How can a small protein grip a helical surface that mixes exposed hydrocarbon with polar groups? Covering nonpolar side chains is favorable, but any polar group covered along with them needs a partner to replace water. This is the problem posed by a site on a stress-response A/B barrel domain-containing protein from land plants.

Target sequence: MAQENPKSVLKHVLLARFKPEISEEEVASLIAGYEALPQSIEAMKGFEWGTDVSVENLHQDFTHVFTSTFESPEGRDAYLVHPAHTAYANKLLPALDKVIVLDFHPKVVCHRS

Starting minibinder: SERELRNVAEDVREFLRRKGIKLSPRDEKRFTIMNQRIFVGGLNIEFYRDRLLENFPFFDEFVEYYEEQKRKREAAQ

Predicted structure:
């Protein structure tokens, strides 16, 4: 039985591959900058990231996943025009070979524990 | 600023109307937010320009329109 959340959150997912010339130190610095945005941007209610560990060879060369949580599309819009986000985007995006962004409202499918 | 963000949104709406360009509500929002990030936020679009033009081939025309509207607003102050 699916649960409906009348005001479900919005997930903002960024898939990335860094350019090969970007050092591990610079990658770590860029990730730390992303981790810091929630302190400046109230609309970011959640943030998590990780690296690909898939084994099916379907990663399409993406290596990193960054997921931000907003309470609403309005929160996501405020994030996108926020000066801290723009300053960060200007640093992050030139460092990437590939990027995909998907925004979605989660649907409840399963609740097995 | 809030006023600058509103000015961009209003200029997008009027430009599209004058040109007879029909965008879905989603695409109009995408175009509005991108221009707000560029003109108010200072987003560097060097890495986006080709993709932006693929989706919105009228972008350079809008830039000319927006800059003229901005000059008119500044002259009226």
């Amino acid at each position: 039985m699916a649960q409906e959340n009348p005001k479900s959150v919005l997930k903002h997912v960024l898939l990335a591959r860094f350019k090969p010339e970007i050092s591990e130190e610079e990658v770590a610095s860029l990730i730390a900058g992303y981790e810091a945005l929630p302190q400046s941007i109230e609309a970011m209610k959640g943030f998590e990231w990780g690296t690909d560990v898939s084994v099916e060879n379907l990663h399409q060369d993406f290596t990193h996943v960054f997921t931000s949580t907003f309470e609403s599309p309005e929160g996501r819009d405020a994030y996108l025009v926020h000066p801290a986000h723009t300053a960060y985007a200007n640093k992050l995006l030139p460092a990437l070979d590939k990027v995909i962004v998907l925004d979605f409202h989660p649907k409840v499918v399963c609740h097995r524990s | 600023s809030e006023r600058e963000l509103r000015n961009v949104a209003e200029d997008v709406r009027e430009f599209l109307r004058r040109k007879g360009i029909k965008l879905s509500p989603r695409d109009e929002k995408r175009f509005t937010i991108m221009n707000q990030r560029i003109f108010v936020g200072g987003l560097n679009i060097e890495f986006y320009r080709d993709r932006l033009l693929e989706n919105f081939p009228f972008f350079d025309e809008f830039v000319e329109y927006y800059e003229e509207q901005k000059r008119k607003r500044e002259a009226a102050q």

Every structure and binding change described here is a computational prediction, not an experimental observation.

At the outset, binder L5, I33 and R37 gather around target V81, and K29 forms a salt bridge with target D77. The binder loop from G42 to N44 lies along target T86 and N90, while Y48 touches target L93. Each mutant is compared with its parent, the best design so far, and all changes are in the binder.

## Mutant 1: K29R, I33P

K29R with I33P is predicted to weaken binding. In the parent, K29 pairs with target D77, and I33 lies against D77, L80 and V81. The mutant has no reliable modelled placement. Arginine retains the charge, whereas proline lacks a backbone NH and may disrupt helix 2.

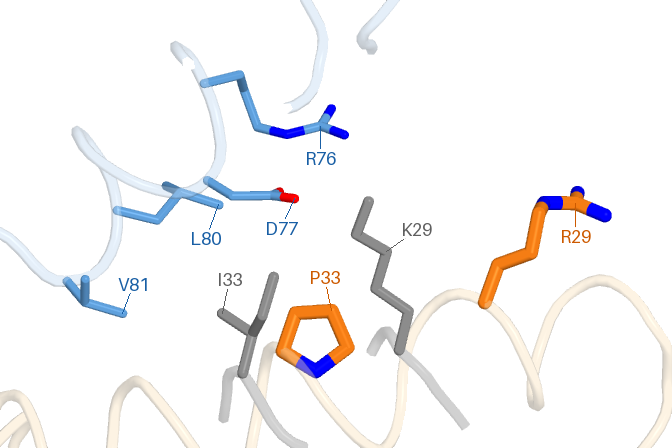
K29R and I33P near target R76, D77, L80 and V81, with old side chains gray, new ones orange and target residues blue. Each close-up shows one of several predicted models, with close polar atoms joined by dashes; the text goes by what most predictions agree on, which may be fewer bonds.

## Mutant 2: L43Y, N44T

With L43Y and N44T, predicted binding is much weaker. The parent's L43 touches target T86, and the N44 backbone hydrogen-bonds to N90. No dependable complex emerges. Branching near the backbone at 44 could distort the loop, though tyrosine may also contribute.

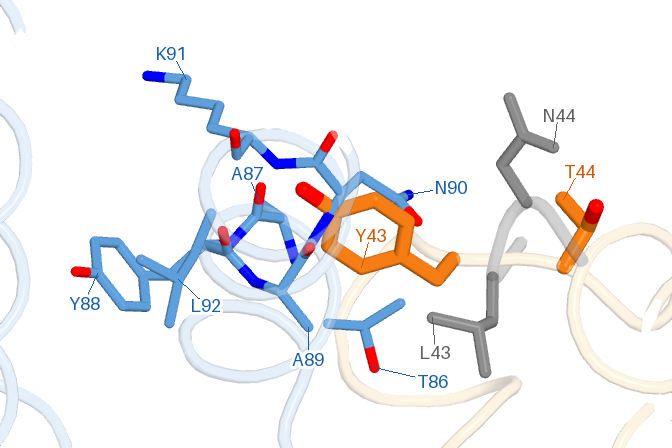
L43Y and N44T, overlaid on the parent's pose, near target T86, A89 and N90.

## Mutant 3: I33V, Y48F

I33V plus Y48F leaves predicted binding about the same, and the parent stays. The shorter V33 keeps target L80 but loses D77 and V81. F48 still meets target L93, suggesting that the tyrosine hydroxyl is dispensable.

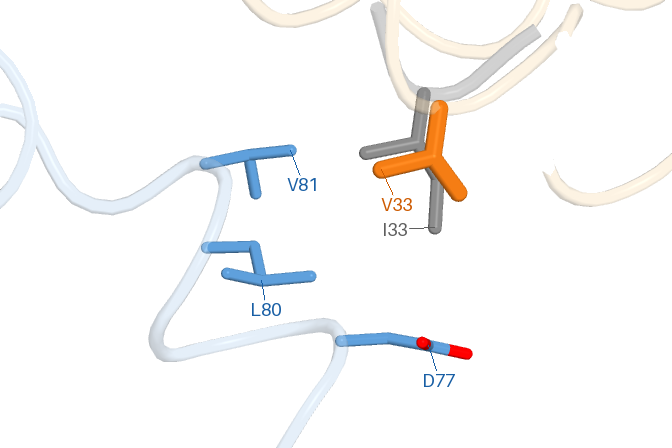
I33V beside target D77, L80 and V81.

## Mutant 4: Q36V, G42W, F47W

Together, Q36V, G42W and F47W are predicted to impair binding severely. Previously, Q36 grazed target V81, the G42 backbone bonded to N90, and F47 made no lasting contact. The new arrangement is uncertain, but tryptophan may obstruct a loop shape that glycine adopts easily.

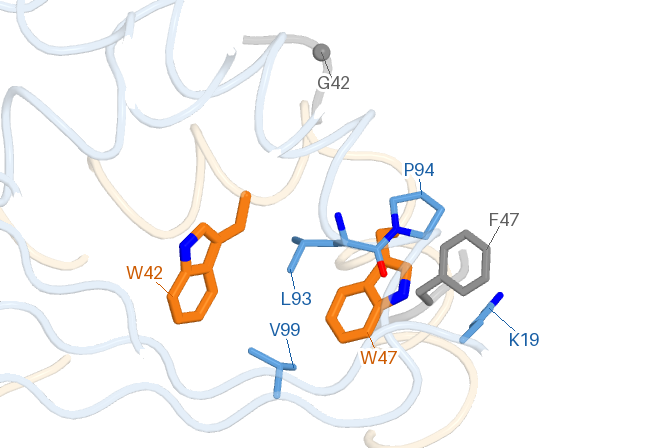
G42W and F47W, with target K19, L93, P94 and V99.

## Mutant 5: G42Y, Y48W

The G42Y, Y48W mutant ranks worse and cannot be placed confidently. Larger side chains replace both the glycine that bonds to target N90 and the tyrosine on L93. Either could interfere with the fit.

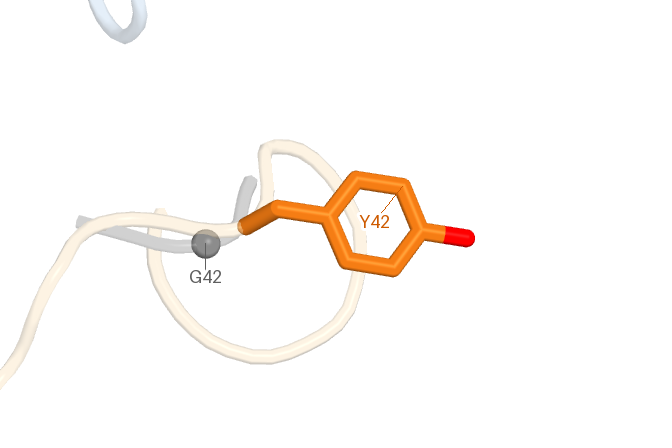
G42Y, with no target residue near enough to draw.

## Mutant 6: G41S, R51E

G41S with R51E is predicted to improve binding. G41, at the end of helix 2, only brushed target T86. Serine rests against it and hydrogen-bonds to the target backbone at V81, a plausible source of the gain. Position 51 has no lasting target contact before or after, though its charge reversal could act indirectly. This mutant becomes the parent.

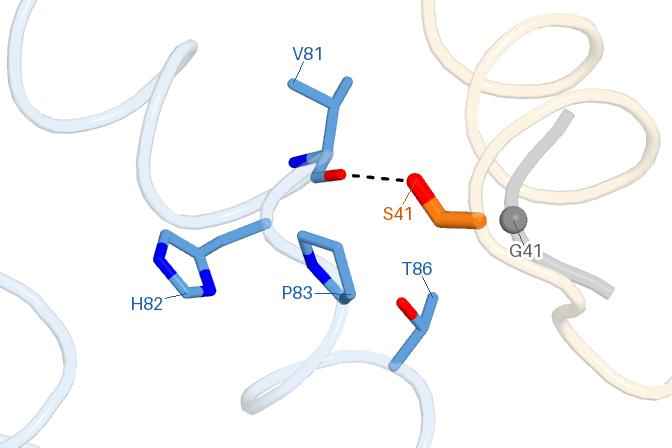
G41S among target V81, H82, P83 and T86.

## Mutant 7: L5Y, R37M

For L5Y and R37M, the predicted effect is positive. In helix 1, Y5 keeps leucine's contact with target V81 and adds a hydrogen bond to its backbone. M37 gives up arginine's bond to the target L80 backbone but still covers L80 and V81 and reaches T86. A flexible, uncharged chain may suit this largely nonpolar patch. Binder F47 also meets target L93, and both changes are retained.

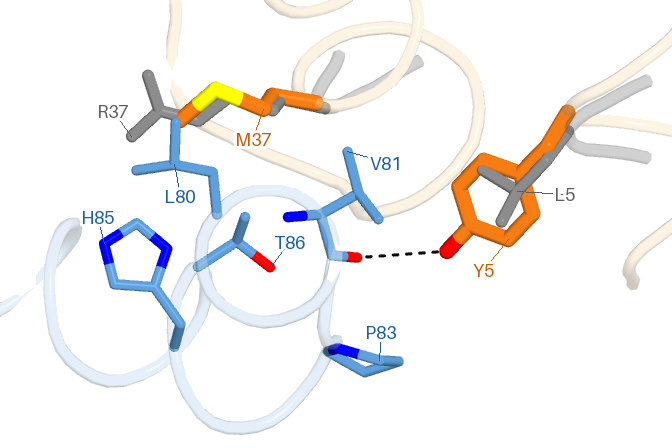
L5Y and R37M near target L80, V81 and T86.

## Mutant 8: Y5F, S41W

Predicted binding is far weaker with Y5F and S41W. F5 stays on target V81 but cannot make tyrosine's hydrogen bond. W41 still bonds to the V81 backbone and adds contact with V81 and P83, but serine's backbone bond to target T86 disappears, as does the I33 contact with V81. The large ring may shift the helix.

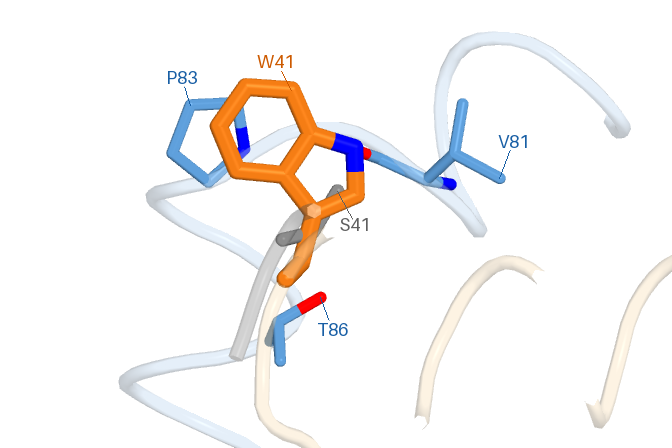
S41W beside target V81, P83 and T86.

## Mutant 9: Y5F, L43F

Y5F with L43F ranks about level with the parent and is not adopted. F5 again loses its hydrogen bond, while F43 extends from target T86 to A89 and L93. Unless these effects cancel, the Y5 bond matters little, implicating S41W in the previous result.

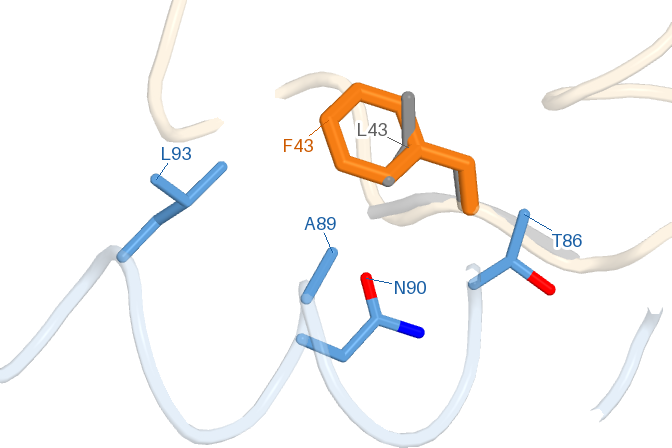
L43F with target T86, A89, N90 and L93.

## Mutant 10: Q36L, S41Y, L43R

Q36L, S41Y and L43R are predicted to weaken binding greatly, and no convincing complex forms. Q36 had scarcely met the target, but S41 bonded to V81 and T86, and L43 lay on T86. Bulk at 41 and charge at 43 are both plausible causes.

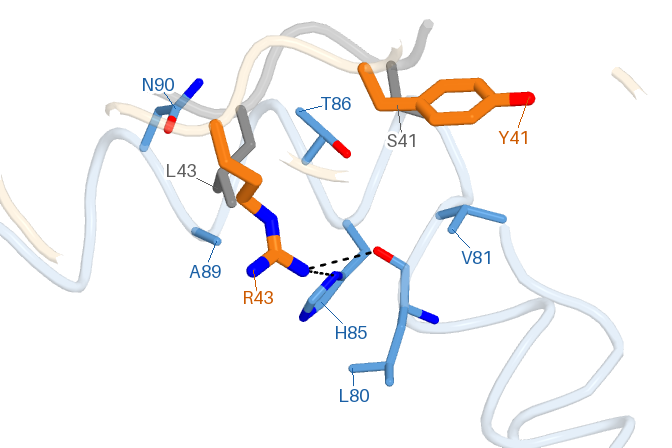
S41Y and L43R near target V81, T86 and N90.

## Mutant 11: K29Y, F47W

K29Y with F47W ranks far worse. Tyrosine cannot reproduce the salt bridge to target D77, and tryptophan may not fit where F47 touched target L93 and V99. Without a trustworthy structure, neither explanation can be preferred.

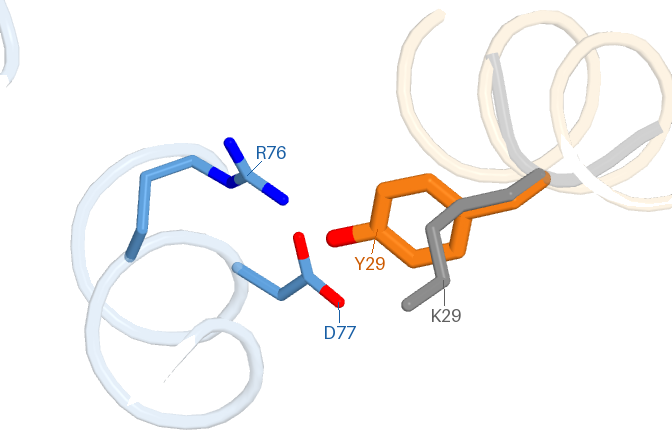
K29Y, overlaid on the parent's pose, beside target R76 and D77.

## Mutant 12: Y5L, F47Y, Y48V

Y5L, F47Y and Y48V together are predicted to strengthen binding. L5 touches target V81 without a hydrogen bond, and V48 withdraws from L93. Y47 keeps L93 and exchanges V99 for N90 and P94; the smaller neighbor may let its ring settle there. Binder S41 gains packing against target V81 as I33 and M37 lose it, and K29 no longer sits close to the like-charged target R76. All three changes pass to the new parent, their separate effects unknown.

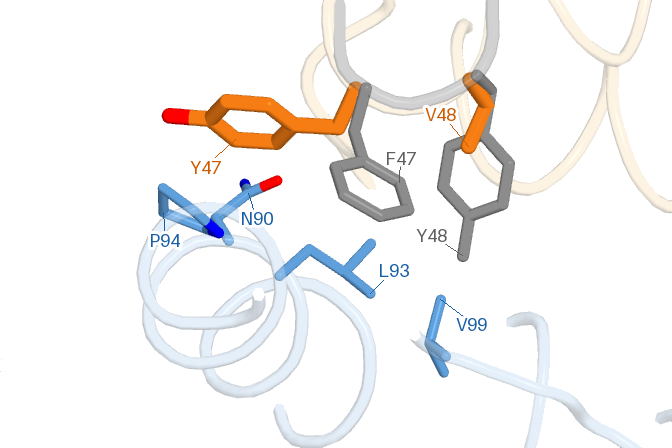
F47Y and Y48V near target N90, L93, P94 and V99.

## Mutant 13: I33K, S41G, L43R

The predicted effect of I33K, S41G and L43R is strongly negative, with no credible placement. Charges replace the hydrocarbon that lay against target L80 and T86, and glycine removes the serine hydroxyl beside V81. Any of these could be costly.

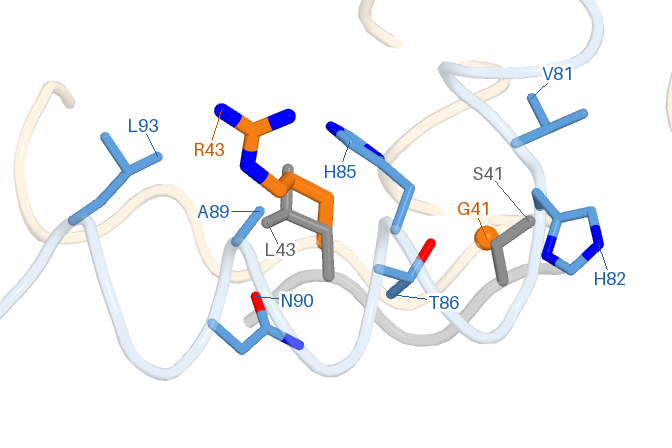
S41G and L43R near target V81, T86, N90 and L93.

## Mutant 14: I33V, L43A

I33V with L43A is predicted to impair binding sharply. V33 keeps target L80 but loses D77, and A43 only skims T86 and N90. The S41 backbone bond to T86 and the Y47 contacts with N90 and L93 also vanish. Since mutant 3 tolerated I33V, the likelier cause is losing a leucine that supports its neighbors.

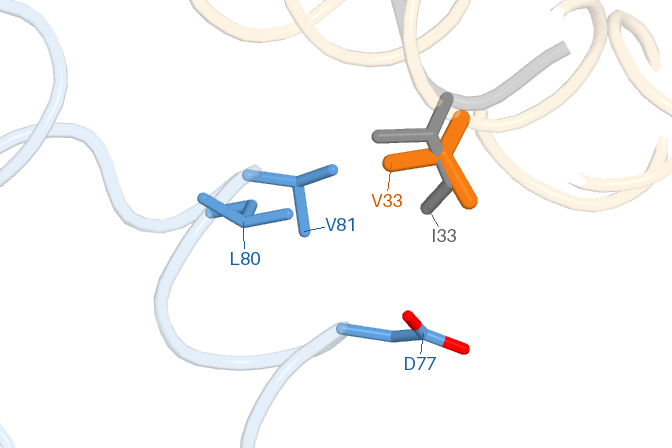
I33V near target D77, L80 and V81.

## Mutant 15: L5M, G42S, N44Q

With L5M, G42S and N44Q, predicted binding is weaker. M5 still touches target V81, and both loop positions keep their backbone bonds to N90. Q44 even adds packing against N90, and M37 regains V81. These contacts do not explain the decline, though loop strain might.

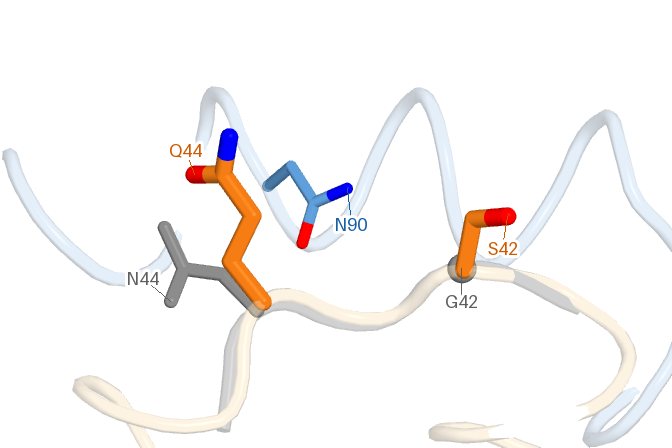
G42S and N44Q beside target N90.

## Mutant 16: M37F, S41V

The M37F, S41V mutant ranks much worse, and its position is unresolved. A rigid ring replaces the methionine fitted against target L80 and T86, while valine lacks serine's hydroxyl for bonding to V81. Both may crowd this region.

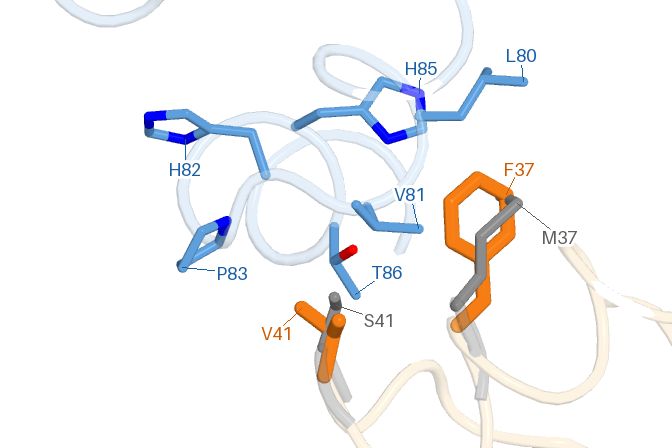
M37F and S41V near target L80, V81 and T86.

## Mutant 17: I33W, N44S

I33W and N44S are predicted to weaken binding substantially, leaving no reliable structure. Tryptophan may be too large for isoleucine's place against target D77 and L80. Serine could alter the loop that presents the backbone of 44 to target N90.

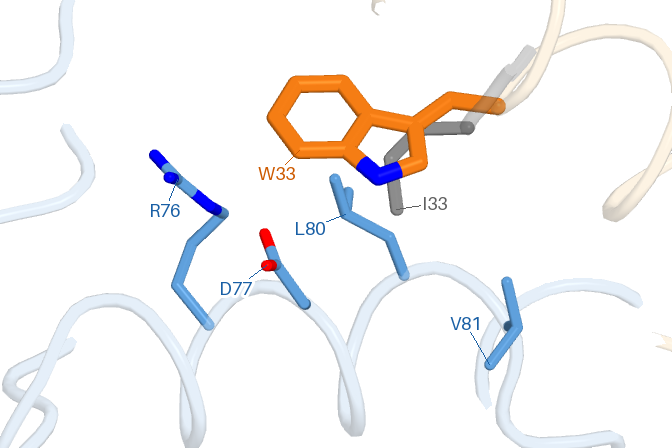
I33W near target R76, D77, L80 and V81.

## Mutant 18: L5I, M37Q, L43K

Predicted binding is much weaker with L5I, M37Q and L43K. I5 stays on target V81 and K43 on T86, while Q37 trades T86 for V81 and bonds to the L80 backbone. However, S41 loses its V81 packing and T86 bond, and Y47 leaves N90. More polar side chains at 37 and 43 seem to unsettle the surrounding contacts.

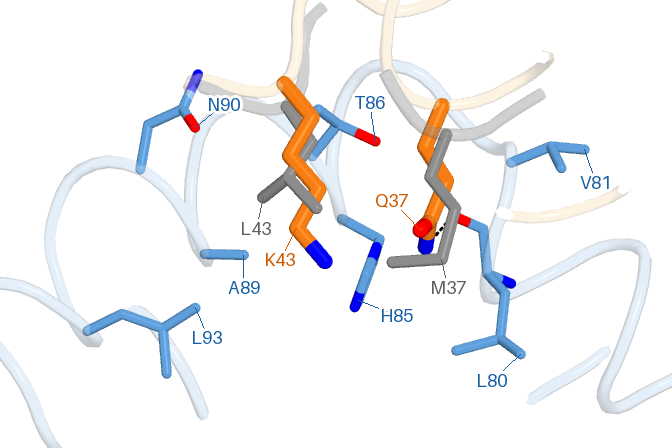
M37Q and L43K near target L80, V81, T86 and N90.

## What the target favors

Mutant 12 is the best design overall. It differs from the start by R37M, G41S, F47Y, Y48V and R51E, and has a confidently modelled interface with far stronger predicted binding.

Final sequence: SERELRNVAEDVREFLRRKGIKLSPRDEKRFTIMNQMIFVSGLNIEYVRDELLENFPFFDEFVEYYEEQKRKREAAQ

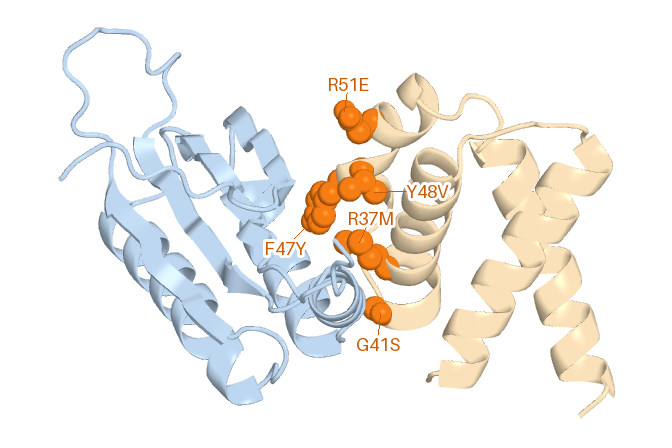
The final complex, with the target pale blue, the binder pale orange and side chains that differ from the start as orange spheres.

The predictions favor moderately sized nonpolar side chains along the target's helical face: binder L5 on V81, I33 on L80, M37 on L80 and T86, and L43 on T86. Valine at 33 and phenylalanine at 43 appear tolerable. Binder Y47, accompanied by a small residue at 48, covers target N90, L93 and P94.

The favored polar contacts are K29 with target D77, a small hydroxyl-bearing S41 between V81 and T86, and the backbones of G42 and N44 with N90.

Although changes were always tested in combination, the predictions argue against proline, lysine or tryptophan at 33, aromatic bulk at 41, alanine, tyrosine or positive charge at 43, tryptophan at 47, and replacing G42 or N44. An added contact offers little when it displaces those around it.